The target is a putative pterin-4-alpha-carbinolamine dehydratase from Flavobacteriaceae, and the binder is a 121-residue nanobody.

Target sequence: MEKLTPSSIQERIQKLPGWTYNGNAIETQLKFKDFKEAFSVMTRIAFECEALNHHPDWKNVYNQLHIALNTHDVQGITDKDFALAHKIQDILSD

Starting nanobody: QWQLVESGGGLVQAGGSLRLSCTASGFTFTRYVFAWYRQTAGNEREWVAFIFSNGKIYYAKSVKGRFTISRDNAKNTVYLQMNSLKPEDTAVYYCATIRWYPGTLGYSVYWGQGTPVTVSS

Co-folded model of the target and the binder:
């Protein structure tokens, strides 16, 4: 599992509306109708994390959810970070 | 002692139907979310469907309109009705649930043993 270059990250993040690269992680800030909707999405994300064996740094306050993805082992961004981000976007588009 | 036991897998011709069952024990069935996942050799497990305790349901795009998830609270059982099966649906199907721990964002996902489904052309 290899660390992606900044140019590769910039190219790939263009396919993820609402996500940005902050130099350390790819991240998104989400707002839901209420806590029930936020928790429902978190639950769906948690199953995907276990299936992929890759977990976010995330924070939930009521109807808001911040998600940050990186791969600590390589101190950078990898294919797994983007794979999980795309699964999250699939969940959100339902 | 949380247990999930899948059944109902088998061999079926394309266009056919199968109904998978997942029987839960060791916890209060009605309070938990259930999911179906599937896995082909050499690949990650792929999400198929969710059913939430309040009855809300979600499907993967690849199965929408062909598969139906349901739950029977009296039998502690989750079902996956699979219609119009395609060779691409060939996989081991897993039932899963999630337990959230109070006071943290900690959780555990519990998987069944899996039930194999083969769809021949």
């Amino acid at each position: 599992m290899e660390k992606l270059t900044p140019s590769s990250i910039q190219e790939r993040i263009q396919k993820l509306p609402g996500w940005t690269y902050n130099g350390n992680a790819i991240e998104t800030q989400l707002k839901f109708k209420d806590f029930k909707e936020a928790f429902s999405v978190m639950t769906r994300i948690a199953f995907e994390c276990e299936a992929l064996n890759h977990h976010p740094d995330w924070k939930n306050v009521y109807n808001q959810l911040h998600i940050a993805l990186n791969t600590h082992d390589v101190q950078g961004i990898t294919d797994k970070d983007f794979a999980l981000a795309h699964k999250i976007q699939d969940i959100l588009s339902d | 002692q949380w247990q999930l036991v899948e059944s109902g897998g088998g061999l079926v011709q394309a266009g056919g139907s199968l109904r998978l069952s997942c029987t839960a024990s060791g916890f209060t069935f009605t309070r938990y979310v259930f999911a179906w996942y599937r896995q082909t050799a050499g690949n990650e497990r792929e999400w198929v469907a969710f059913i939430f305790s309040n009855g809300k349901i979600y499907y993967a795009k690849s199965v929408k309109g062909r598969f139906t998830i349901s739950r029977d609270n009296a039998k502690n059982t989750v079902y996956l009705q699979m219609n119009s099966l395609k060779p691409e649906d060939t996989a081991v199907y897993y039932c899963a649930t999630i337990r959230w721990y109070p006071g943290t964002l900690g959780y555990s996902v519990y998987w069944g043993q899996g039930t194999p489904v083969t769809v021949s052309s």

The site centers on a target helix carrying Phe39, Thr43, Arg44, Phe47, Glu48 and Glu50, with Trp58 on a nearby strand. Numbering is sequential along each chain and follows no antibody scheme. Nothing here has been measured: all structures and outcomes are computed predictions. Every mutation is in the nanobody, and each mutant is built on the running best and compared with it.

Problem: What does F29S+I98L do? Phe29 in CDR1 has no lasting contact with the target, while Ile98 in CDR3 rests against target Phe47.

Solution: Predicted affinity rises, and this mutant becomes the running best. Leu98 touches target Ala46 as well as Phe47, and binder Trp100 picks up target Thr43. Leucine's shape may fit the helix better, though Ser29 could contribute without touching the target.

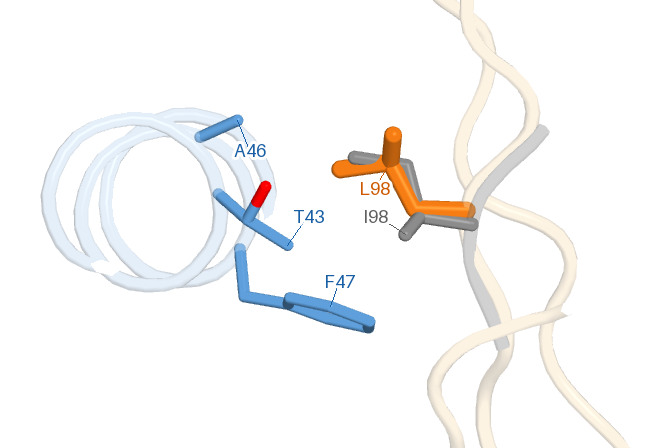
I98L beside target Thr43, Ala46 and Phe47, with the old side chain gray, the new one orange and target residues blue. In every panel, a dashed line is a polar contact in that particular model; the description keeps to bonds found in a majority of the models.

Problem: How does F34Y+F50W fare? Phe34 in CDR1 makes no regular target contact, and Phe50 in CDR2 lies against target Arg44 and Phe47.

Solution: The modelled interaction gets much stronger, so both mutations are kept. Trp50 holds the old contacts and reaches target Glu48 and Ile91, while Tyr34 stays off the interface. The larger indole ring is the likelier cause, but the pairing leaves that unproven.

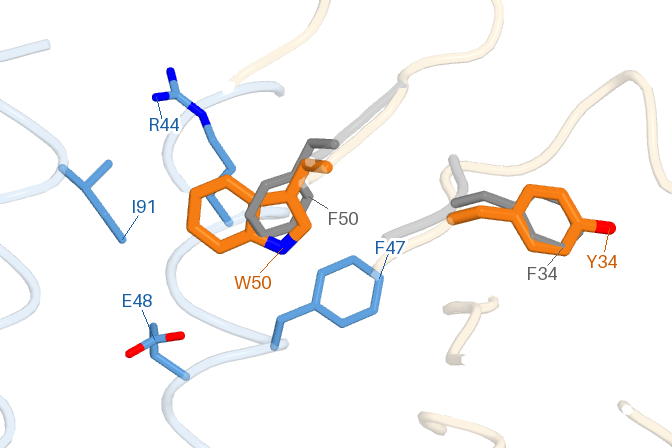
F34Y+F50W with target Arg44, Phe47, Glu48 and Ile91.

Problem: What about T97I+V109Y in CDR3? Thr97 only grazes target Phe47, and Val109 sits against target Phe47 and Glu50.

Solution: This mutant underperforms badly in silico and is dropped. No reliable bound arrangement emerges, so there are no new contacts to read. Tyrosine may be too bulky here, though either mutation could be responsible.

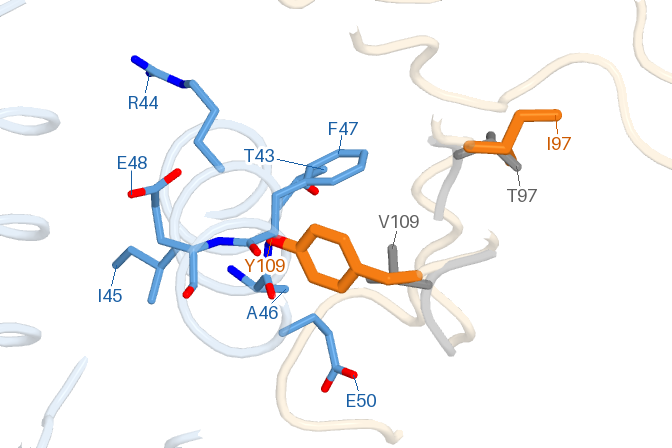
T97I+V109Y overlaid on the earlier pose, near target Ala46, Phe47 and Glu50.

Problem: Ala96 in CDR3 presents its methyl group to target Phe47. What happens with A96Y?

Solution: Predicted binding is far weaker, and alanine stays. The nanobody can no longer be placed with confidence, which suggests that the space beside target Phe47 cannot take a large ring.

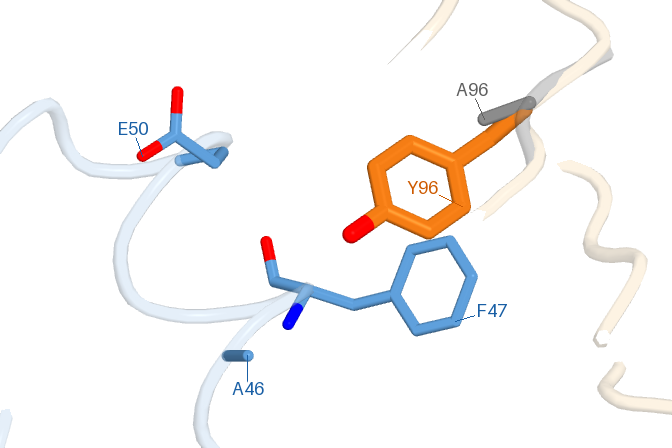
A96Y overlaid on the earlier pose, near target Ala46, Phe47 and Glu50.

Problem: Val33 in CDR1 also touches target Phe47. How does V33S compare?

Solution: Predicted affinity falls sharply, so valine is retained. Ser33 only brushes target Thr43 and Phe47. A small, polar side chain probably cannot replace the hydrophobic cover that valine gives the aromatic ring.

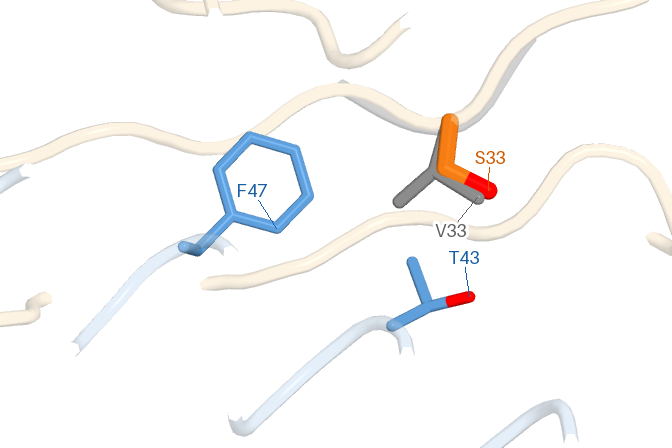
V33S with target Thr43 and Phe47.

Problem: Arg99 in CDR3 has no consistent partner on the target. What follows from R99T?

Solution: The mutant outperforms the running best in silico and replaces it. Thr99 has no steady partner either, but binder Tyr32 now meets target Phe39 and Thr43, and binder Leu98 adds target Thr43. Binder Phe52 loses target Ser40. The benefit looks indirect, perhaps because threonine changes how the loops settle against the helix.

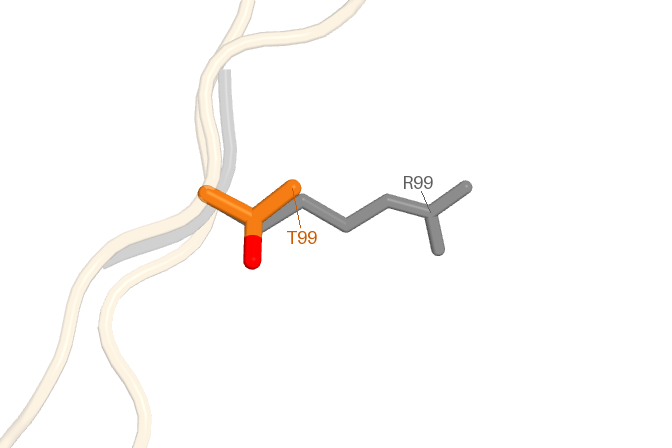
R99T, with no target residue near enough to draw.

Problem: Leu105 in CDR3 leans on target Met42 and Trp58. What is the effect of L105Y?

Solution: Predicted binding is essentially unchanged, and the running best keeps leucine. Tyr105 makes no persistent target contact, hinting that the leucine's contacts contribute little.

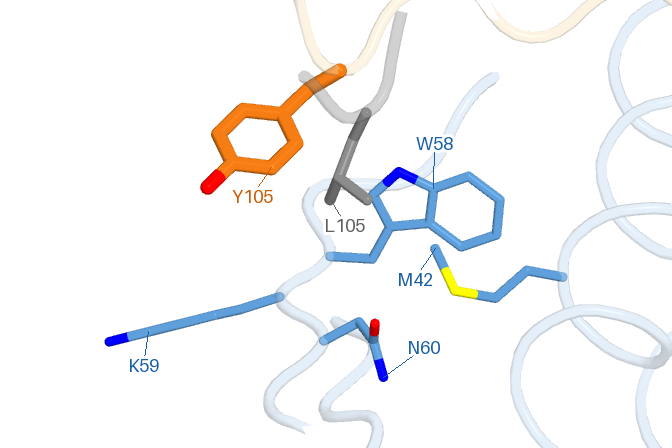
L105Y with target Met42, Trp58, Lys59 and Asn60.

Problem: What does Y58W+T97M bring? Binder Tyr58 in CDR2 contacts target Arg44 and Asp94, while Thr97 skims target Phe47.

Solution: The pair is computed to be strongly unfavorable and is discarded. The new tryptophan keeps target Arg44 but loses Asp94, and Met97 still only skims the target. Binder Tyr32 also loses target Phe39 and Thr43. These losses may explain the result, but cannot be assigned to one mutation.

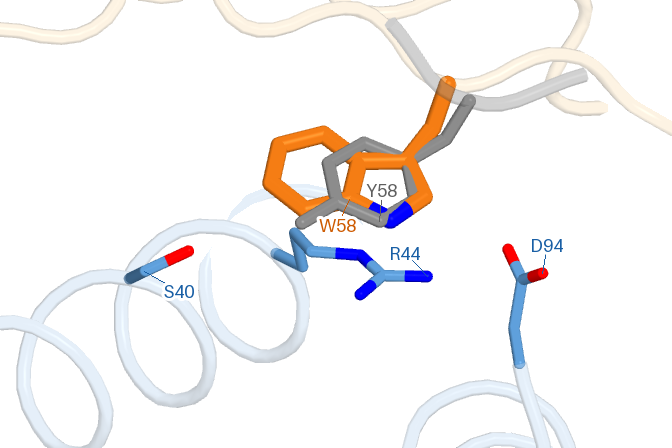
Y58W with target Ser40, Arg44 and Asp94.

Problem: Tyr32 in CDR1 touches target Phe39 and Thr43, and Val109 touches target Phe47 and Glu50. How does Y32H+V109E do?

Solution: The modelled interaction gets far weaker, with no dependable placement on the target, and neither mutation is kept. Glu109 would put a negative charge beside target Glu50 and remove hydrophobic cover from Phe47, a plausible cost, although His32 may share the blame.

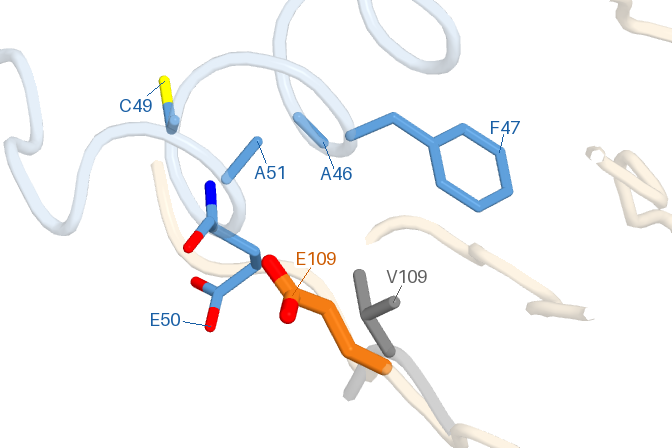
V109E overlaid on the earlier pose, near target Phe47, Glu50 and Ala51.

Problem: What comes of W50F+Y107F? Trp50 spans target Arg44, Phe47, Glu48 and Ile91. Tyr107 in CDR3 lies against target Ala46 and Glu50, hydrogen bonding to the latter.

Solution: Predicted affinity falls a long way, and the running best stands. Phe50 misses target Glu48 and Ile91, while Phe107 keeps its neighbors but has no hydroxyl for the hydrogen bond. Either loss could matter, and renewed contact between binder Phe52 and target Ser40 does not compensate.

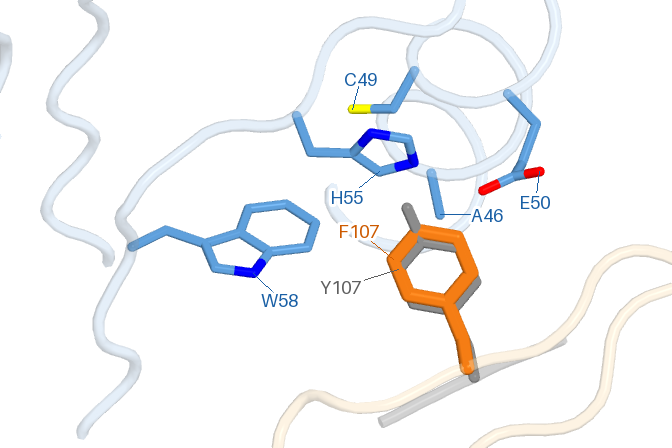
Y107F with target Ala46, Glu50, His55 and Trp58.

Problem: Y107K puts a positive charge where tyrosine meets target Ala46 and hydrogen bonds to Glu50. What is the result?

Solution: Predicted binding is much weaker, so tyrosine remains. Lys107 hardly reaches target Glu50. Binder Trp111 gains target Glu50 and Ala51, but binder Trp50 loses target Glu48, and binder Leu98 loses target Thr43 and Ala46. An opposite charge seems a poor substitute for a ring that both covers the helix and positions a hydrogen bond.

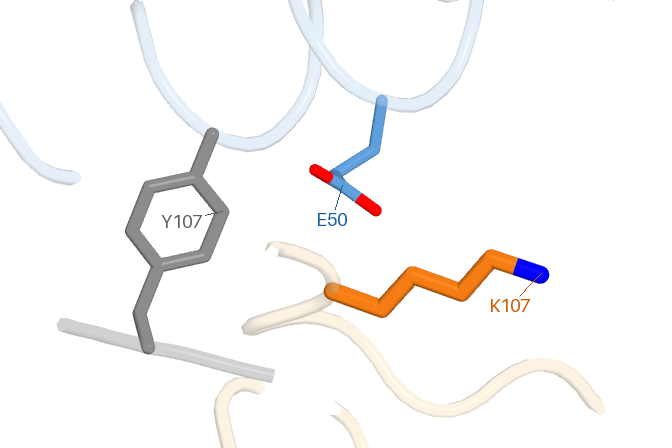
Y107K beside target Glu50, with the old binder overlaid on the new pose.

Problem: How does S29F+Y58H turn out? Ser29 has no stable target contact, and Tyr58 sits against target Arg44 and Asp94.

Solution: It underperforms in silico and is set aside. His58 hydrogen bonds to both target residues and still rests on Arg44, while Phe29 stays off the interface. The contacts do not readily explain this. Exposed hydrogen bonds may gain little in competition with water, or Phe29 may carry its own cost.

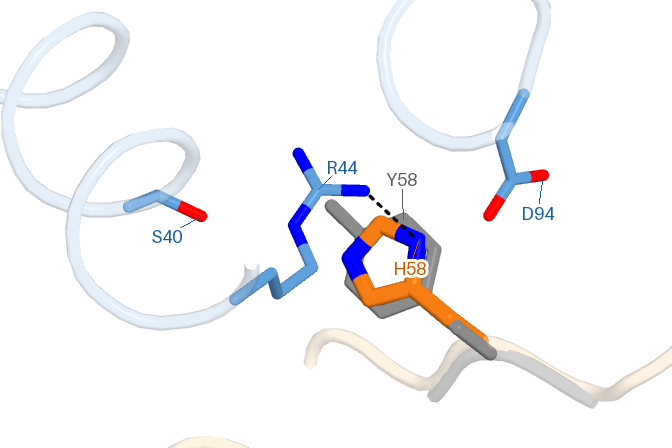
Y58H with target Ser40, Arg44 and Asp94.

Problem: Trp50 covers target Arg44, Phe47, Glu48 and Ile91, and Leu105 meets target Met42 and Trp58. What does W50F+L105I do?

Solution: The combination is computed to be highly unfavorable and is not adopted. Phe50 keeps only target Arg44 and Phe47, and Ile105 only target Trp58. Binder Tyr37, Tyr58 and Leu98 lose target Ala51, Asp94 and Ala46, respectively. Since position 105 tolerates tyrosine, suspicion falls mainly on the smaller ring at 50.

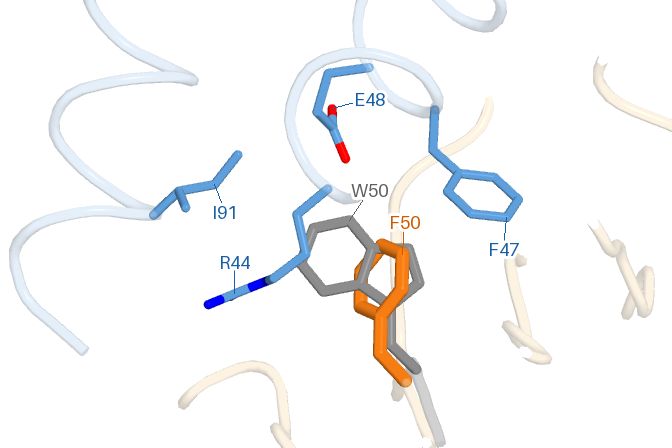
W50F with target Arg44, Phe47, Glu48 and Ile91.

Problem: What about A96F+W100Y? Ala96 touches target Phe47. Trp100 in CDR3 nestles among target Phe39, Met42, Thr43, Ala46 and Trp58, with a hydrogen bond to Thr43.

Solution: Predicted affinity falls steeply, no trustworthy complex forms, and the mutant is dropped. Crowding at 96 could be enough, as A96Y suggests, so the separate effect of replacing Trp100 is unknown.

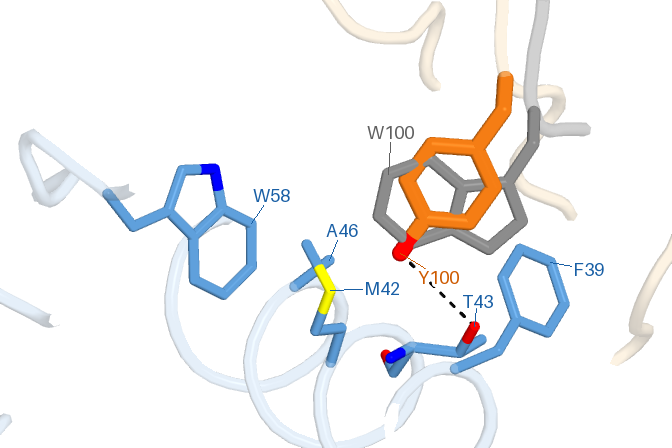
W100Y with target Phe39, Met42, Thr43, Ala46 and Trp58.

Problem: Phe52 in CDR2 lies on target Thr43 and Arg44, and Val109 on target Phe47 and Glu50. How does F52N+V109R fare?

Solution: The mutant underperforms by a wide margin in silico and is rejected, with its position on the target uncertain. Arginine could in principle pair with target Glu50, but both mutations replace hydrophobic side chains with polar ones, which may cost more.

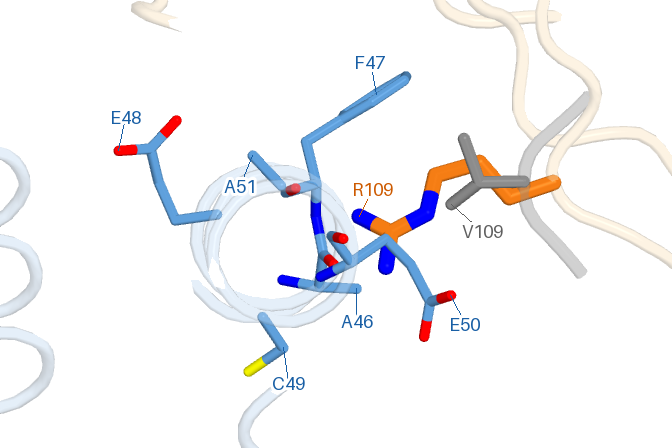
V109R overlaid on the earlier pose, near target Phe47, Glu48 and Glu50.

Problem: Y34F+W50F restores two starting residues. Tyr34 lacks a steady target contact, while Trp50 touches target Arg44, Phe47, Glu48 and Ile91. What happens with Thr99 now in place?

Solution: The modelled interaction gets much weaker, so Tyr34 and Trp50 stay. Phe50 again falls short of target Glu48 and Ile91, and Phe34 remains outside the interface. The same loss alongside different partner mutations points to position 50, although W50F is never tested alone.

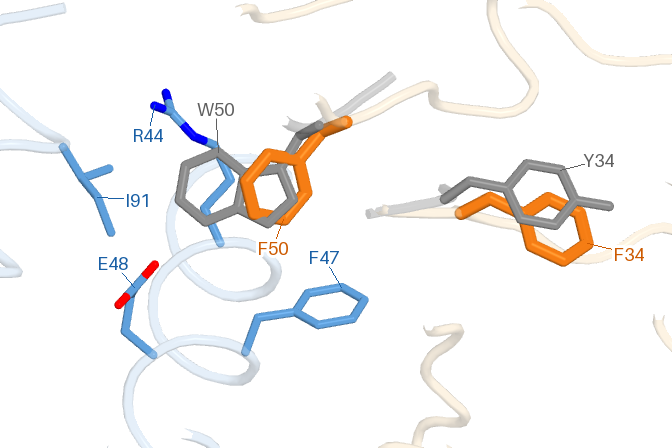
Y34F+W50F with target Arg44, Phe47, Glu48 and Ile91.

Problem: What is the effect of Y58L+Y107F? Tyr58 contacts target Arg44 and Asp94, and Tyr107 contacts target Ala46 and hydrogen bonds to Glu50.

Solution: Predicted binding is far weaker, and both tyrosines are retained. Leu58 keeps only target Arg44, while Phe107 adds target Trp58 but loses the hydrogen bond. Binder Trp50 loses target Glu48, and binder Lys56 hydrogen bonds to target Ser40 while nearing the like-charged target Arg44. The missing hydroxyl and this repulsion are both possible causes.

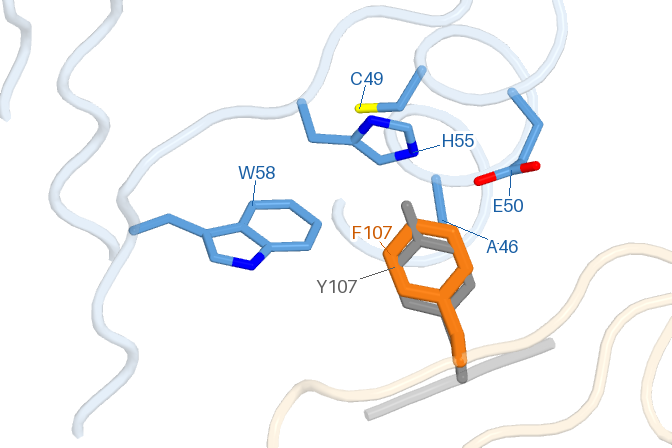
Y107F with target Ala46, Cys49, Glu50, His55 and Trp58.

Problem: Y58E places a negative charge where tyrosine touches target Arg44 and Asp94. How does it compare?

Solution: The mutation is computed to be very unfavorable, gives no convincing bound structure, and is left out. Repulsion from target Asp94 may offset any attraction to Arg44, and the ring that lay against the arginine is gone.

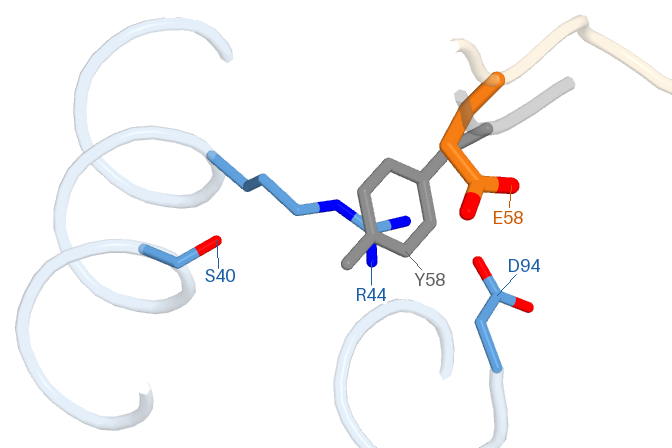
Y58E with target Ser40, Arg44 and Asp94.

The best design overall carries F29S+F34Y+F50W+I98L+R99T. It far outperforms the starting nanobody in silico, and its interface is predicted with confidence.

Final sequence: QWQLVESGGGLVQAGGSLRLSCTASGFTSTRYVYAWYRQTAGNEREWVAWIFSNGKIYYAKSVKGRFTISRDNAKNTVYLQMNSLKPEDTAVYYCATLTWYPGTLGYSVYWGQGTPVTVSS

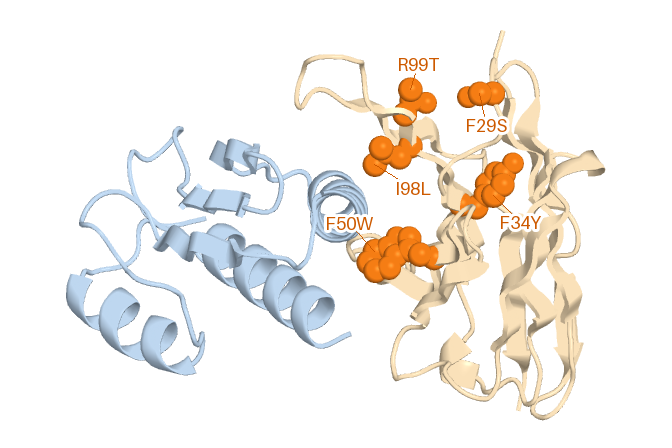
The whole final complex, with the target pale blue, the binder pale orange and side chains that differ from the start as orange spheres.

So what does this target want from a binder? The predictions favor a snug hydrophobic cradle around target Phe47, formed by binder Val33, Ala35, Tyr37, Trp50, Ala96, Leu98 and Val109, with framework Tyr37 also hydrogen bonding to target Glu48. Within that cradle, they favor a small side chain at 96, a nonpolar one at 33 and, on evidence from paired mutations, tryptophan at 50 and valine at 109.

Around the cradle, the favored design uses aromatic residues. Binder Tyr58 lies against target Arg44 and Asp94, binder Tyr107 hydrogen bonds to target Glu50, and binder Trp100 bridges the helix and target Trp58. Binder Tyr32 and Phe52 both meet target Thr43. Position 105 appears more forgiving, and threonine at 99 shows that a residue outside the interface can raise predicted affinity.

The predictions argue against large rings at binder position 96, serine at 33, a smaller ring at 50, and trading the tyrosines at 58 or 107 for charged residues simply because an opposite charge lies nearby.